The target is peptide methionine sulfoxide reductase MsrA.

Target sequence: MEKATFAAGCFWGVQVKFARLDGVISTQVGFTGGHKENPTYEEVCSDETGHAEAVEVTFDPEKISYEQLLDVFWSIGKGVDVGSQYRSAIFYHSEEQKKLAEKSKPPLAVTKIVPASTFWRAEEYHQEYYKKTGRCGC

Starting binder: PPPLDPNNPAAVARHRRRMRRLGRRLLRKARAGDPTVTPETVDMLRDVFYLVGLRDSFEELRRAI

Structure prediction before any mutation:
Amino acid sequence: MEKATFAAGCFWGVQVKFARLDGVISTQVGFTGGHKENPTYEEVCSDETGHAEAVEVTFDPEKISYEQLLDVFWSIGKGVDVGSQYRSAIFYHSEEQKKLAEKSKPPLAVTKIVPASTFWRAEEYHQEYYKKTGRCGC
Amino acid sequence: PPPLDPNNPAAVARHRRRMRRLGRRLLRKARAGDPTVTPETVDMLRDVFYLVGLRDSFEELRRAI
Repeated sequence: MEKATFAAGCFWGVQVKFARLDGVISTQVGFTGGHKENPTYEEVCSDETGHAEAVEVTFDPEKISYEQLLDVFWSIGKGVDVGSQYRSAIFYHSEEQKKLAEKSKPPLAVTKIVPASTFWRAEEYHQEYYKKTGRCGC
Repeated sequence: PPPLDPNNPAAVARHRRRMRRLGRRLLRKARAGDPTVTPETVDMLRDVFYLVGLRDSFEELRRAI
């Protein structure tokens, strides 16, 4: 099994896009890429911790490739300058992931491609929020 | 996501003000022809705008793309 970590706006909707994919074993939402340890949700909302809202995807590479996950990520968009919380970013877990992410980056994308760091799991009520509340994640 | 604690409406209001500023910045970028402001990119923020009561602001942004 392998991990992939993506930030692309509000992680409630991003989680839906990955969790529904065949070959994805599990997903969690959280905060990563910043400097504050053990961040609370409210601290991240200040936009001063440097953290992004992100989804960590655990997948079976025999069933779905990292390139297929990248296709889903880029279908969300190329990102805009929106501060740290909702930014577009790919947090790679290996040199192969870095290489593939860089190769996949469309023109004009503002997405940052950086090494994965500590993933701070968000509070349980954020996990699978749209699935649990019955809201459409559109 | 925005803070949704019903016992802390001030947190919702602070997040709404932040999102209103962000929405105005994105609208300026869209009107200036910034190619990174696309339906796909902004739609990932739709629920955040809606939840803080900025549906009209989001719809205006979406129309400008």

Every structure and outcome here is a computed prediction; none has been measured.

## Mutant 1: arginines of the first helix

R18F/R25W/E40V is predicted to destabilize the complex severely. In the starting binder, Arg18 forms a salt bridge with target Asp47 and hydrogen bonds to target Gln85 and the Cys45 backbone, while Arg25 bonds to the backbone of target Asp81. Aromatic rings are probably poor substitutes here, but the mutant cannot be docked reliably, and replacing the peripheral binder Glu40 may also matter.

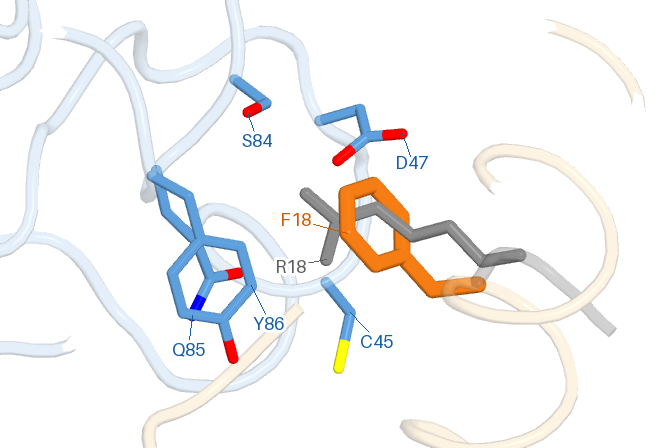
R18F near target Cys45, Asp47 and Gln85, with the old side chain gray, the new one orange and target residues blue. Each close-up shows one of several predicted models, with close polar atoms joined by dashes; a bond that most other predictions lack is treated as absent in the text.

## Mutant 2: positions 15, 44 and 48

H15I/M44N/V48P is predicted to stabilize the complex and becomes the running best. On the binder's second helix, Met44 lies against target Gly13, Val14 and Ile76, whereas Asn44 meets target Gly9 and Cys10 and hydrogen bonds to the Cys10 backbone. Pro48 keeps valine's contact with that cysteine. On the first helix, Ile15 trades histidine's bond to target Tyr86 for packing against target Tyr41. The new backbone bond plausibly anchors the second helix, though the replacements share the credit.

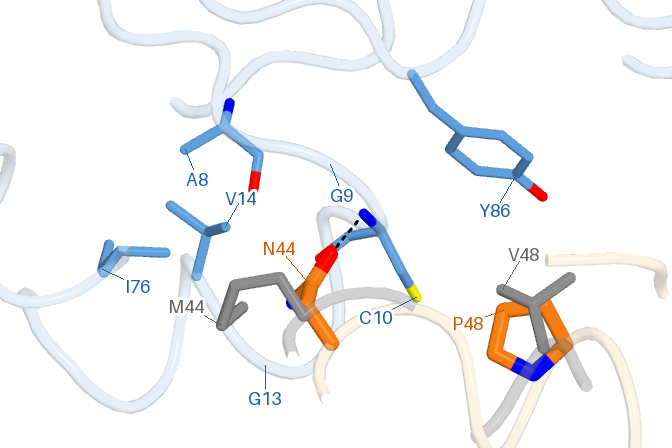
M44N and V48P beside target Gly9, Cys10, Gly13 and Tyr86.

## Mutant 3: asparagine at 15

With I15N/N44M/P48V, the prediction is a large destabilization. No dependable binding mode emerges. The binder gives up both the isoleucine against target Tyr41 and the amide that bonds to target Cys10, and either loss could contribute.

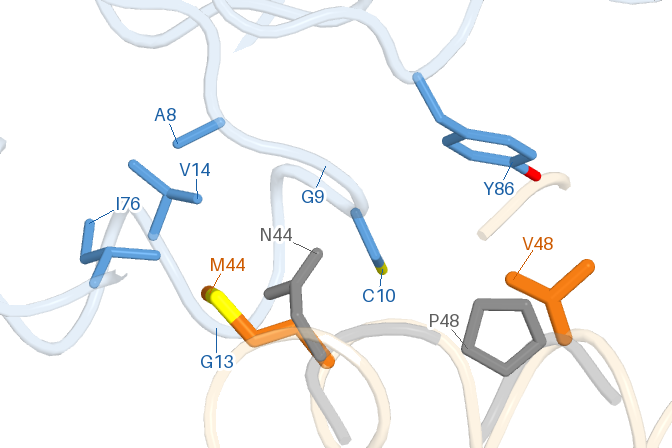
N44M and P48V near target Cys10, Val14 and Tyr86.

## Mutant 4: positions 29 and 44

K29R/N44D is expected to destabilize the complex strongly, leaving the binder's placement uncertain. Binder Lys29 only grazes target Asp81 and Val82, so suspicion falls on position 44. Aspartate has asparagine's shape, but it is charged and lacks the amide donor that probably suits the target Cys10 backbone.

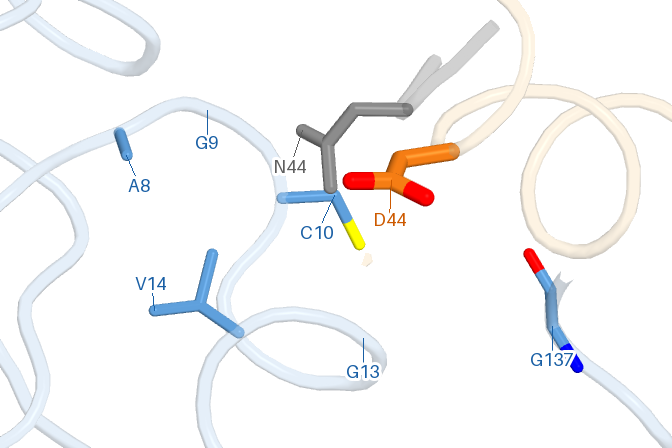
N44D beside target Gly9 and Cys10.

## Mutant 5: positions 19 and 51

The pair M19F/L51I is predicted to stabilize the complex, and both replacements are carried forward. Binder Met19 hardly reaches target Tyr86, while Phe19 rests against both that ring and target Cys45, suggesting that a broad, rigid side chain fills the space better. Binder Ile51 touches target Trp12 as leucine does, and its share of the gain cannot be separated.

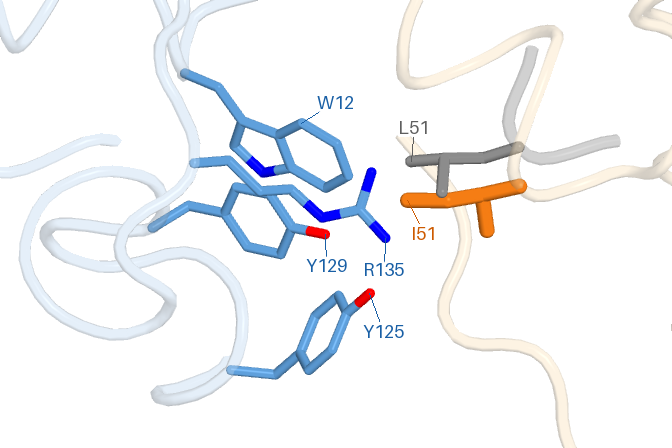
L51I near target Trp12, Tyr125 and Tyr129.

## Mutant 6: an arginine on each helix

A large predicted destabilization follows from R14T/R46M. Binder Arg14 forms a salt bridge with target Glu42, and binder Arg46 bonds to the backbone of target Cys136. Neither new residue keeps a steady contact, presumably because these partners call for a long, polar side chain.

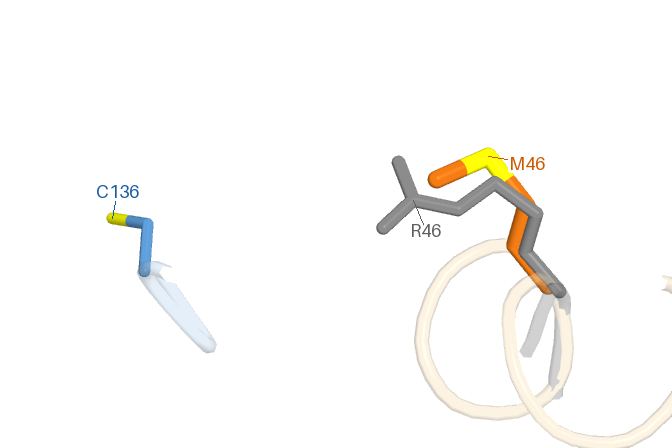
R46M beside target Cys136.

## Mutant 7: positions 14 and 19

R14P/F19I is predicted to destabilize the complex sharply. Binder Pro14 loses the salt bridge to target Glu42 and may distort the first helix, while Ile19 fails to hold phenylalanine's contacts with target Cys45 and Tyr86. Binder Asn44 also loses its packing, hinting at a wider shift.

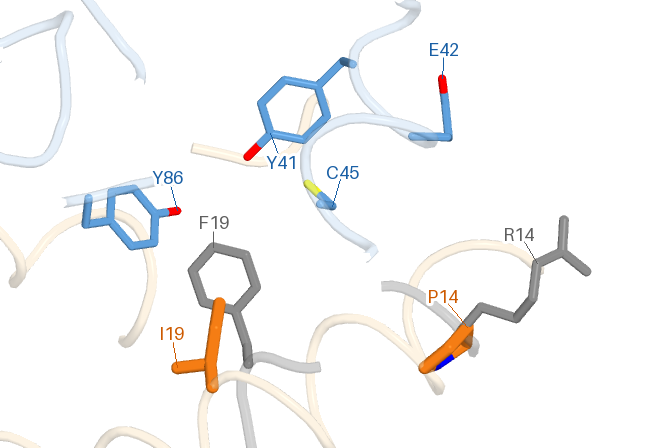
F19I and R14P with target Tyr41, Glu42, Cys45 and Tyr86.

## Mutant 8: positions 25 and 37

R25M/V37I leaves predicted stability essentially unchanged, so the running best stands. Binder Met25 settles against target Val82, which arginine only brushes, and loop position 37 remains at the fringe of target Val80. Both sites seem tolerant of these replacements.

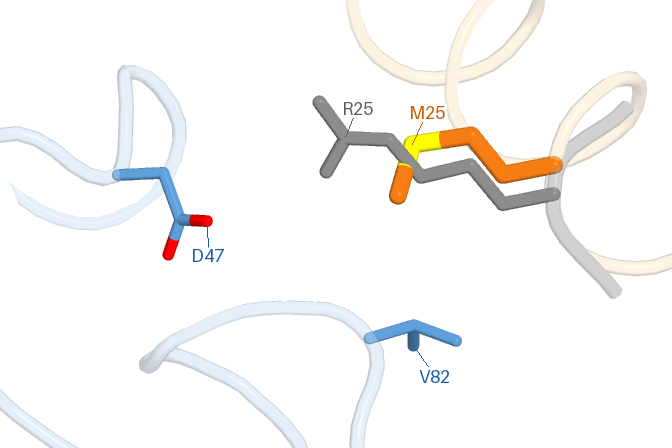
R25M near target Asp47 and Val82.

## Mutant 9: positions 19 and 25

Under F19A/R25Q, the modelled complex is greatly destabilized. Binder Gln25 contacts target Val82, as the tolerated methionine does, so the likelier cause is Ala19, which is too short to stay on target Cys45 and Tyr86. The bond from binder Asn44 to target Cys10 also disappears.

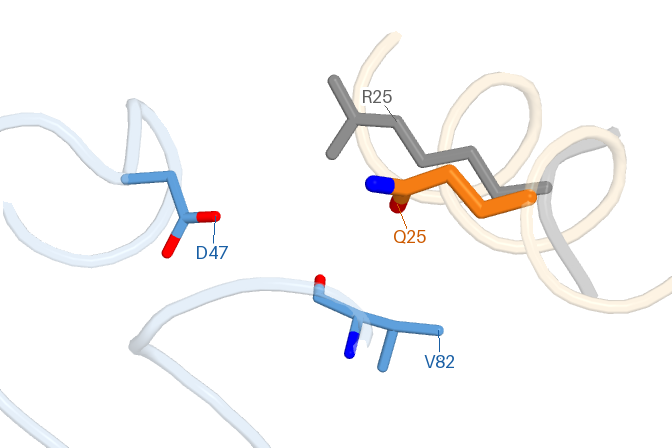
R25Q near target Asp47 and Val82.

## Mutant 10: positions 22 and 51

L22A/I51K is predicted to destabilize the complex heavily. Binder Leu22 spans target Val82 and Tyr86, and alanine holds neither. Binder Lys51 still lies against target Trp12 but brings a charge to a hydrophobic contact. Both changes plausibly weaken nonpolar packing.

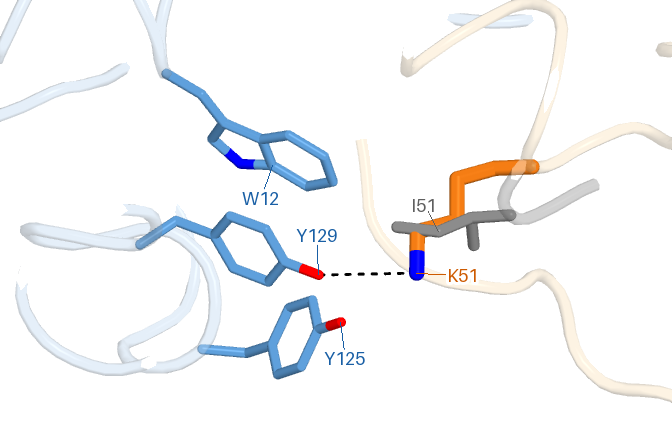
I51K near target Trp12, Tyr125 and Tyr129.

## Mutant 11: positions 44 and 51

Restoring starting residues with N44M/I51L strongly destabilizes the predicted complex. Binder Met44 returns to target Gly13 and Val14, abandoning the bond to the Cys10 backbone. Since Leu51 still touches target Trp12, the lost asparagine is the more likely explanation.

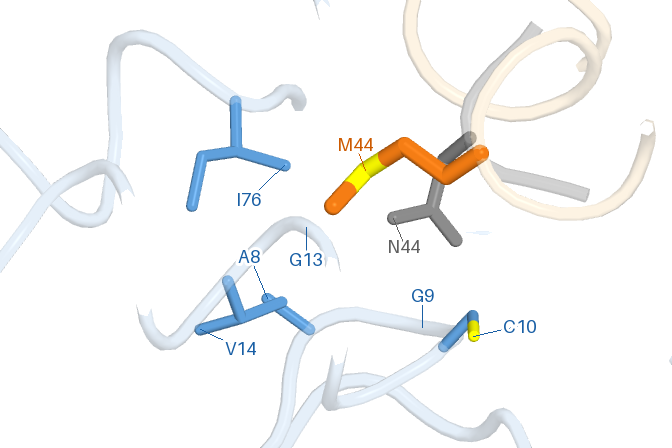
N44M among target Gly9, Cys10, Gly13 and Val14.

## Mutant 12: positions 1, 14 and 45

P1M/R14F/L45K is expected to destabilize the complex severely, and no convincing arrangement is found. In the running best, Pro1 nestles against target Cys10, Phe11, Trp12 and His126, Arg14 pairs with target Glu42, and Leu45 covers target Tyr86. Burying a lysine could be costly, as could losing the salt bridge.

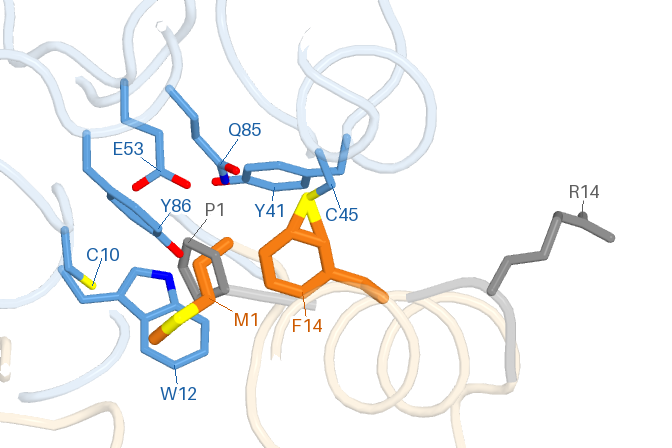
P1M and R14F with target Cys10, Trp12, Tyr41 and Cys45.

## Mutant 13: positions 29, 40 and 48

For K29L/E40T/P48G, the computed result is a major destabilization. Binder Lys29 lies along target Val80 and Val82, Glu40 skims target Ile76, and Pro48 sits against target Cys10 and Trp12. Glycine would remove that ring and loosen the helix, although the mutant's placement is too uncertain to confirm this.

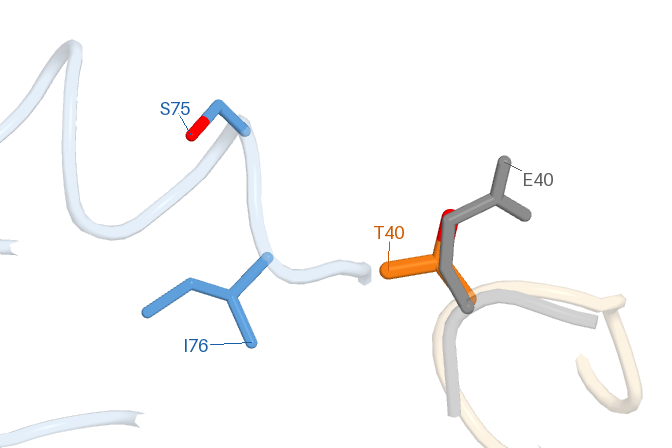
E40T beside target Ser75 and Ile76.

## Mutant 14: positions 1, 14 and 46

P1L/R14Y/R46E is predicted to destabilize the complex greatly. Binder Leu1 still finds target Trp12, but Tyr14 only grazes target Glu42, and Glu46 loses the bond to target Cys136. As in mutant 6, removing both arginines appears expensive, though neither is tested alone.

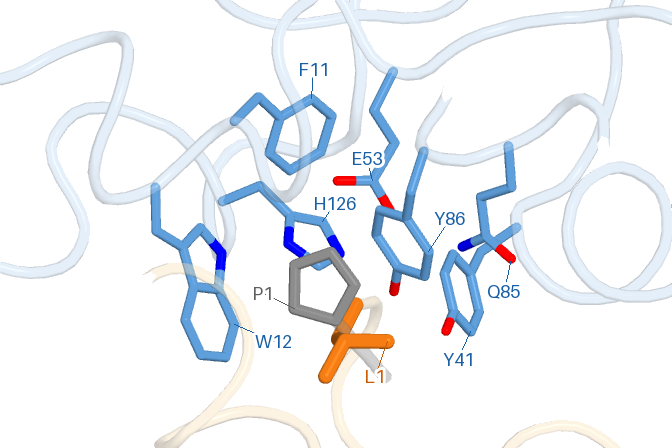
P1L among target Trp12, Tyr41 and His126.

## Mutant 15: positions 1, 15 and 18

P1L/I15V/R18L destabilizes the modelled complex, though less drastically. Binder Leu1 fits among the target's aromatic residues, and Leu18 retains arginine's packing against target Cys45 and Ser46. The shorter Val15 touches target Glu42 instead of Tyr41, and binder Phe19 slips off target Tyr86, which may account for the cost.

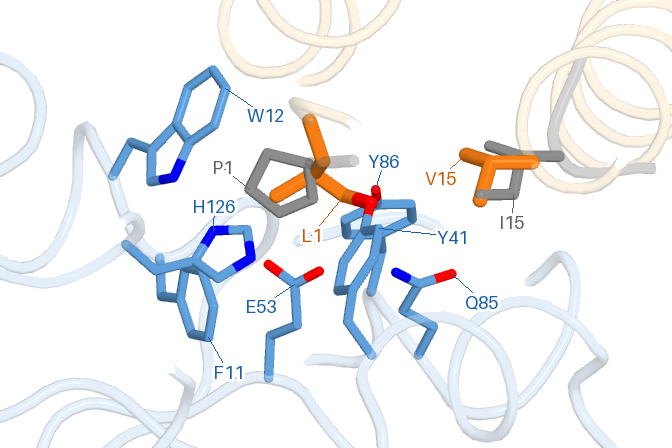
P1L and I15V with target Trp12, Tyr41, Tyr86 and His126.

## Mutant 16: histidine at 15

I15H/N44M/P48V, the reverse of mutant 2, is predicted to destabilize the complex strongly. The binder no longer docks reliably. Evidently its Phe19 and Ile51 cannot make up for removing the side chains that engage target Tyr41, Cys10 and Trp12 from these positions.

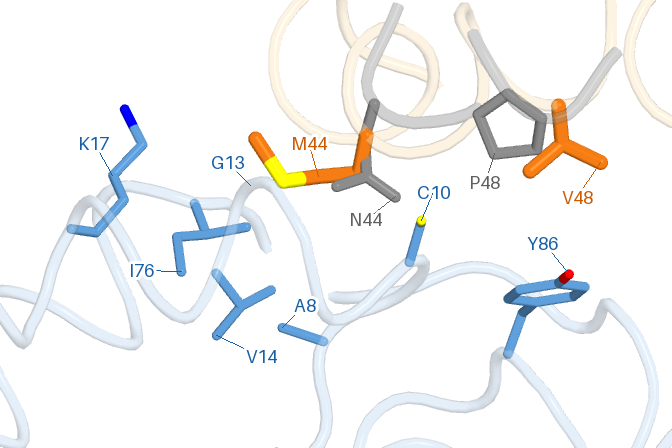
N44M and P48V near target Cys10, Gly13, Val14 and Tyr86.

## Mutant 17: positions 1, 29 and 47

Severe destabilization is predicted for P1V/K29W/D47N, with no trustworthy geometry. Binder Asp47 hydrogen bonds to target Tyr130 and forms a salt bridge with target Arg135, which neutral asparagine cannot reproduce. Altering the terminal proline or placing bulky tryptophan beside target Val80 and Val82 may add to the penalty.

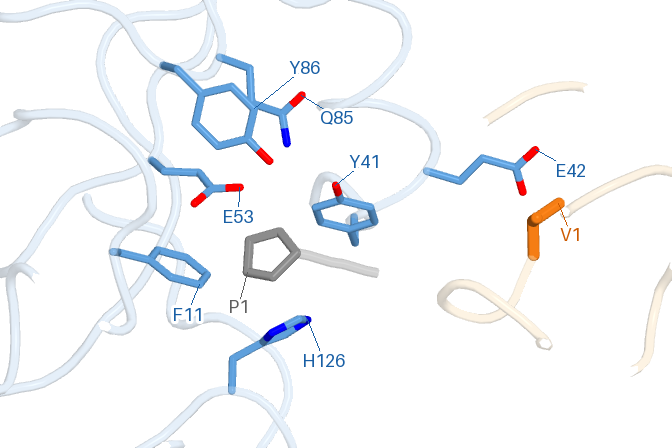
P1V, superimposed on the running best's pose, near target Phe11, Tyr41 and His126.

## Mutant 18: position 41

The single replacement T41I is predicted to stabilize the complex and is kept. Binder Thr41, on the second helix, scarcely reaches target Ile76 and Gly77, whereas Ile41 packs against target Gly79 and Val80. Binder Arg25 and Leu26 also gain contacts with this target loop. The credit belongs to isoleucine, probably because an ethyl group suits this nonpolar surface better than threonine's hydroxyl.

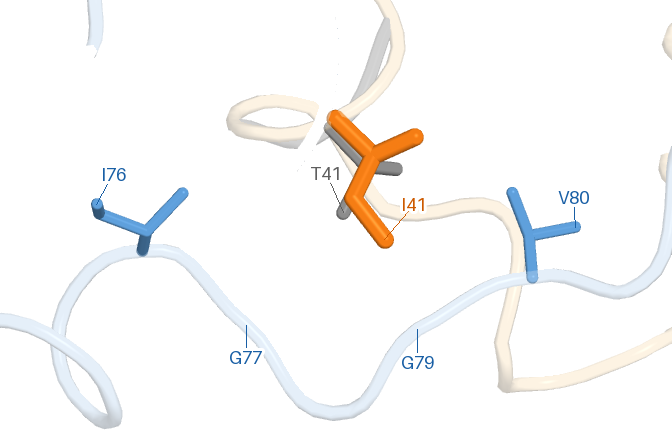
T41I beside target Ile76, Gly77, Gly79 and Val80.

## What the target wants

The best design overall is mutant 18, which carries H15I/M19F/T41I/M44N/V48P/L51I and is predicted to form a far more stable complex than the starting binder.

Final binder: PPPLDPNNPAAVARIRRRFRRLGRRLLRKARAGDPTVTPEIVDNLRDPFYIVGLRDSFEELRRAI

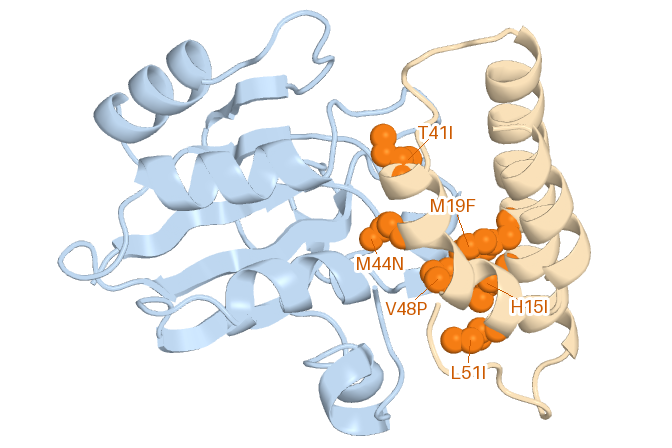
The final complex, with the target pale blue, the binder pale orange and side chains that differ from the start as orange spheres.

On the binder's second helix, the predictions favor a small neutral amide, Asn44, bonded to the backbone of target Cys10. Around it they favor nonpolar side chains: Pro48 and Ile51 against target Trp12, Leu45 against target Tyr86, and Ile41 against target Gly79 and Val80. On the first helix, they favor Ile15 at target Tyr41, with the bulk of Phe19 and Leu22 around target Tyr86.

The preferred designs also retain polar links from binder Arg14 to target Glu42, Arg46 to target Cys136, and Asp47 to target Tyr130 and Arg135. Binder positions 25 and 37 appear to allow some variation. Most of these preferences are inferred from combined replacements, but the predictions argue against methionine or aspartate at 44, smaller side chains at 19 or 22, lysine at the hydrophobic contacts of 45 and 51, and stripping away the charged residues that make those polar links.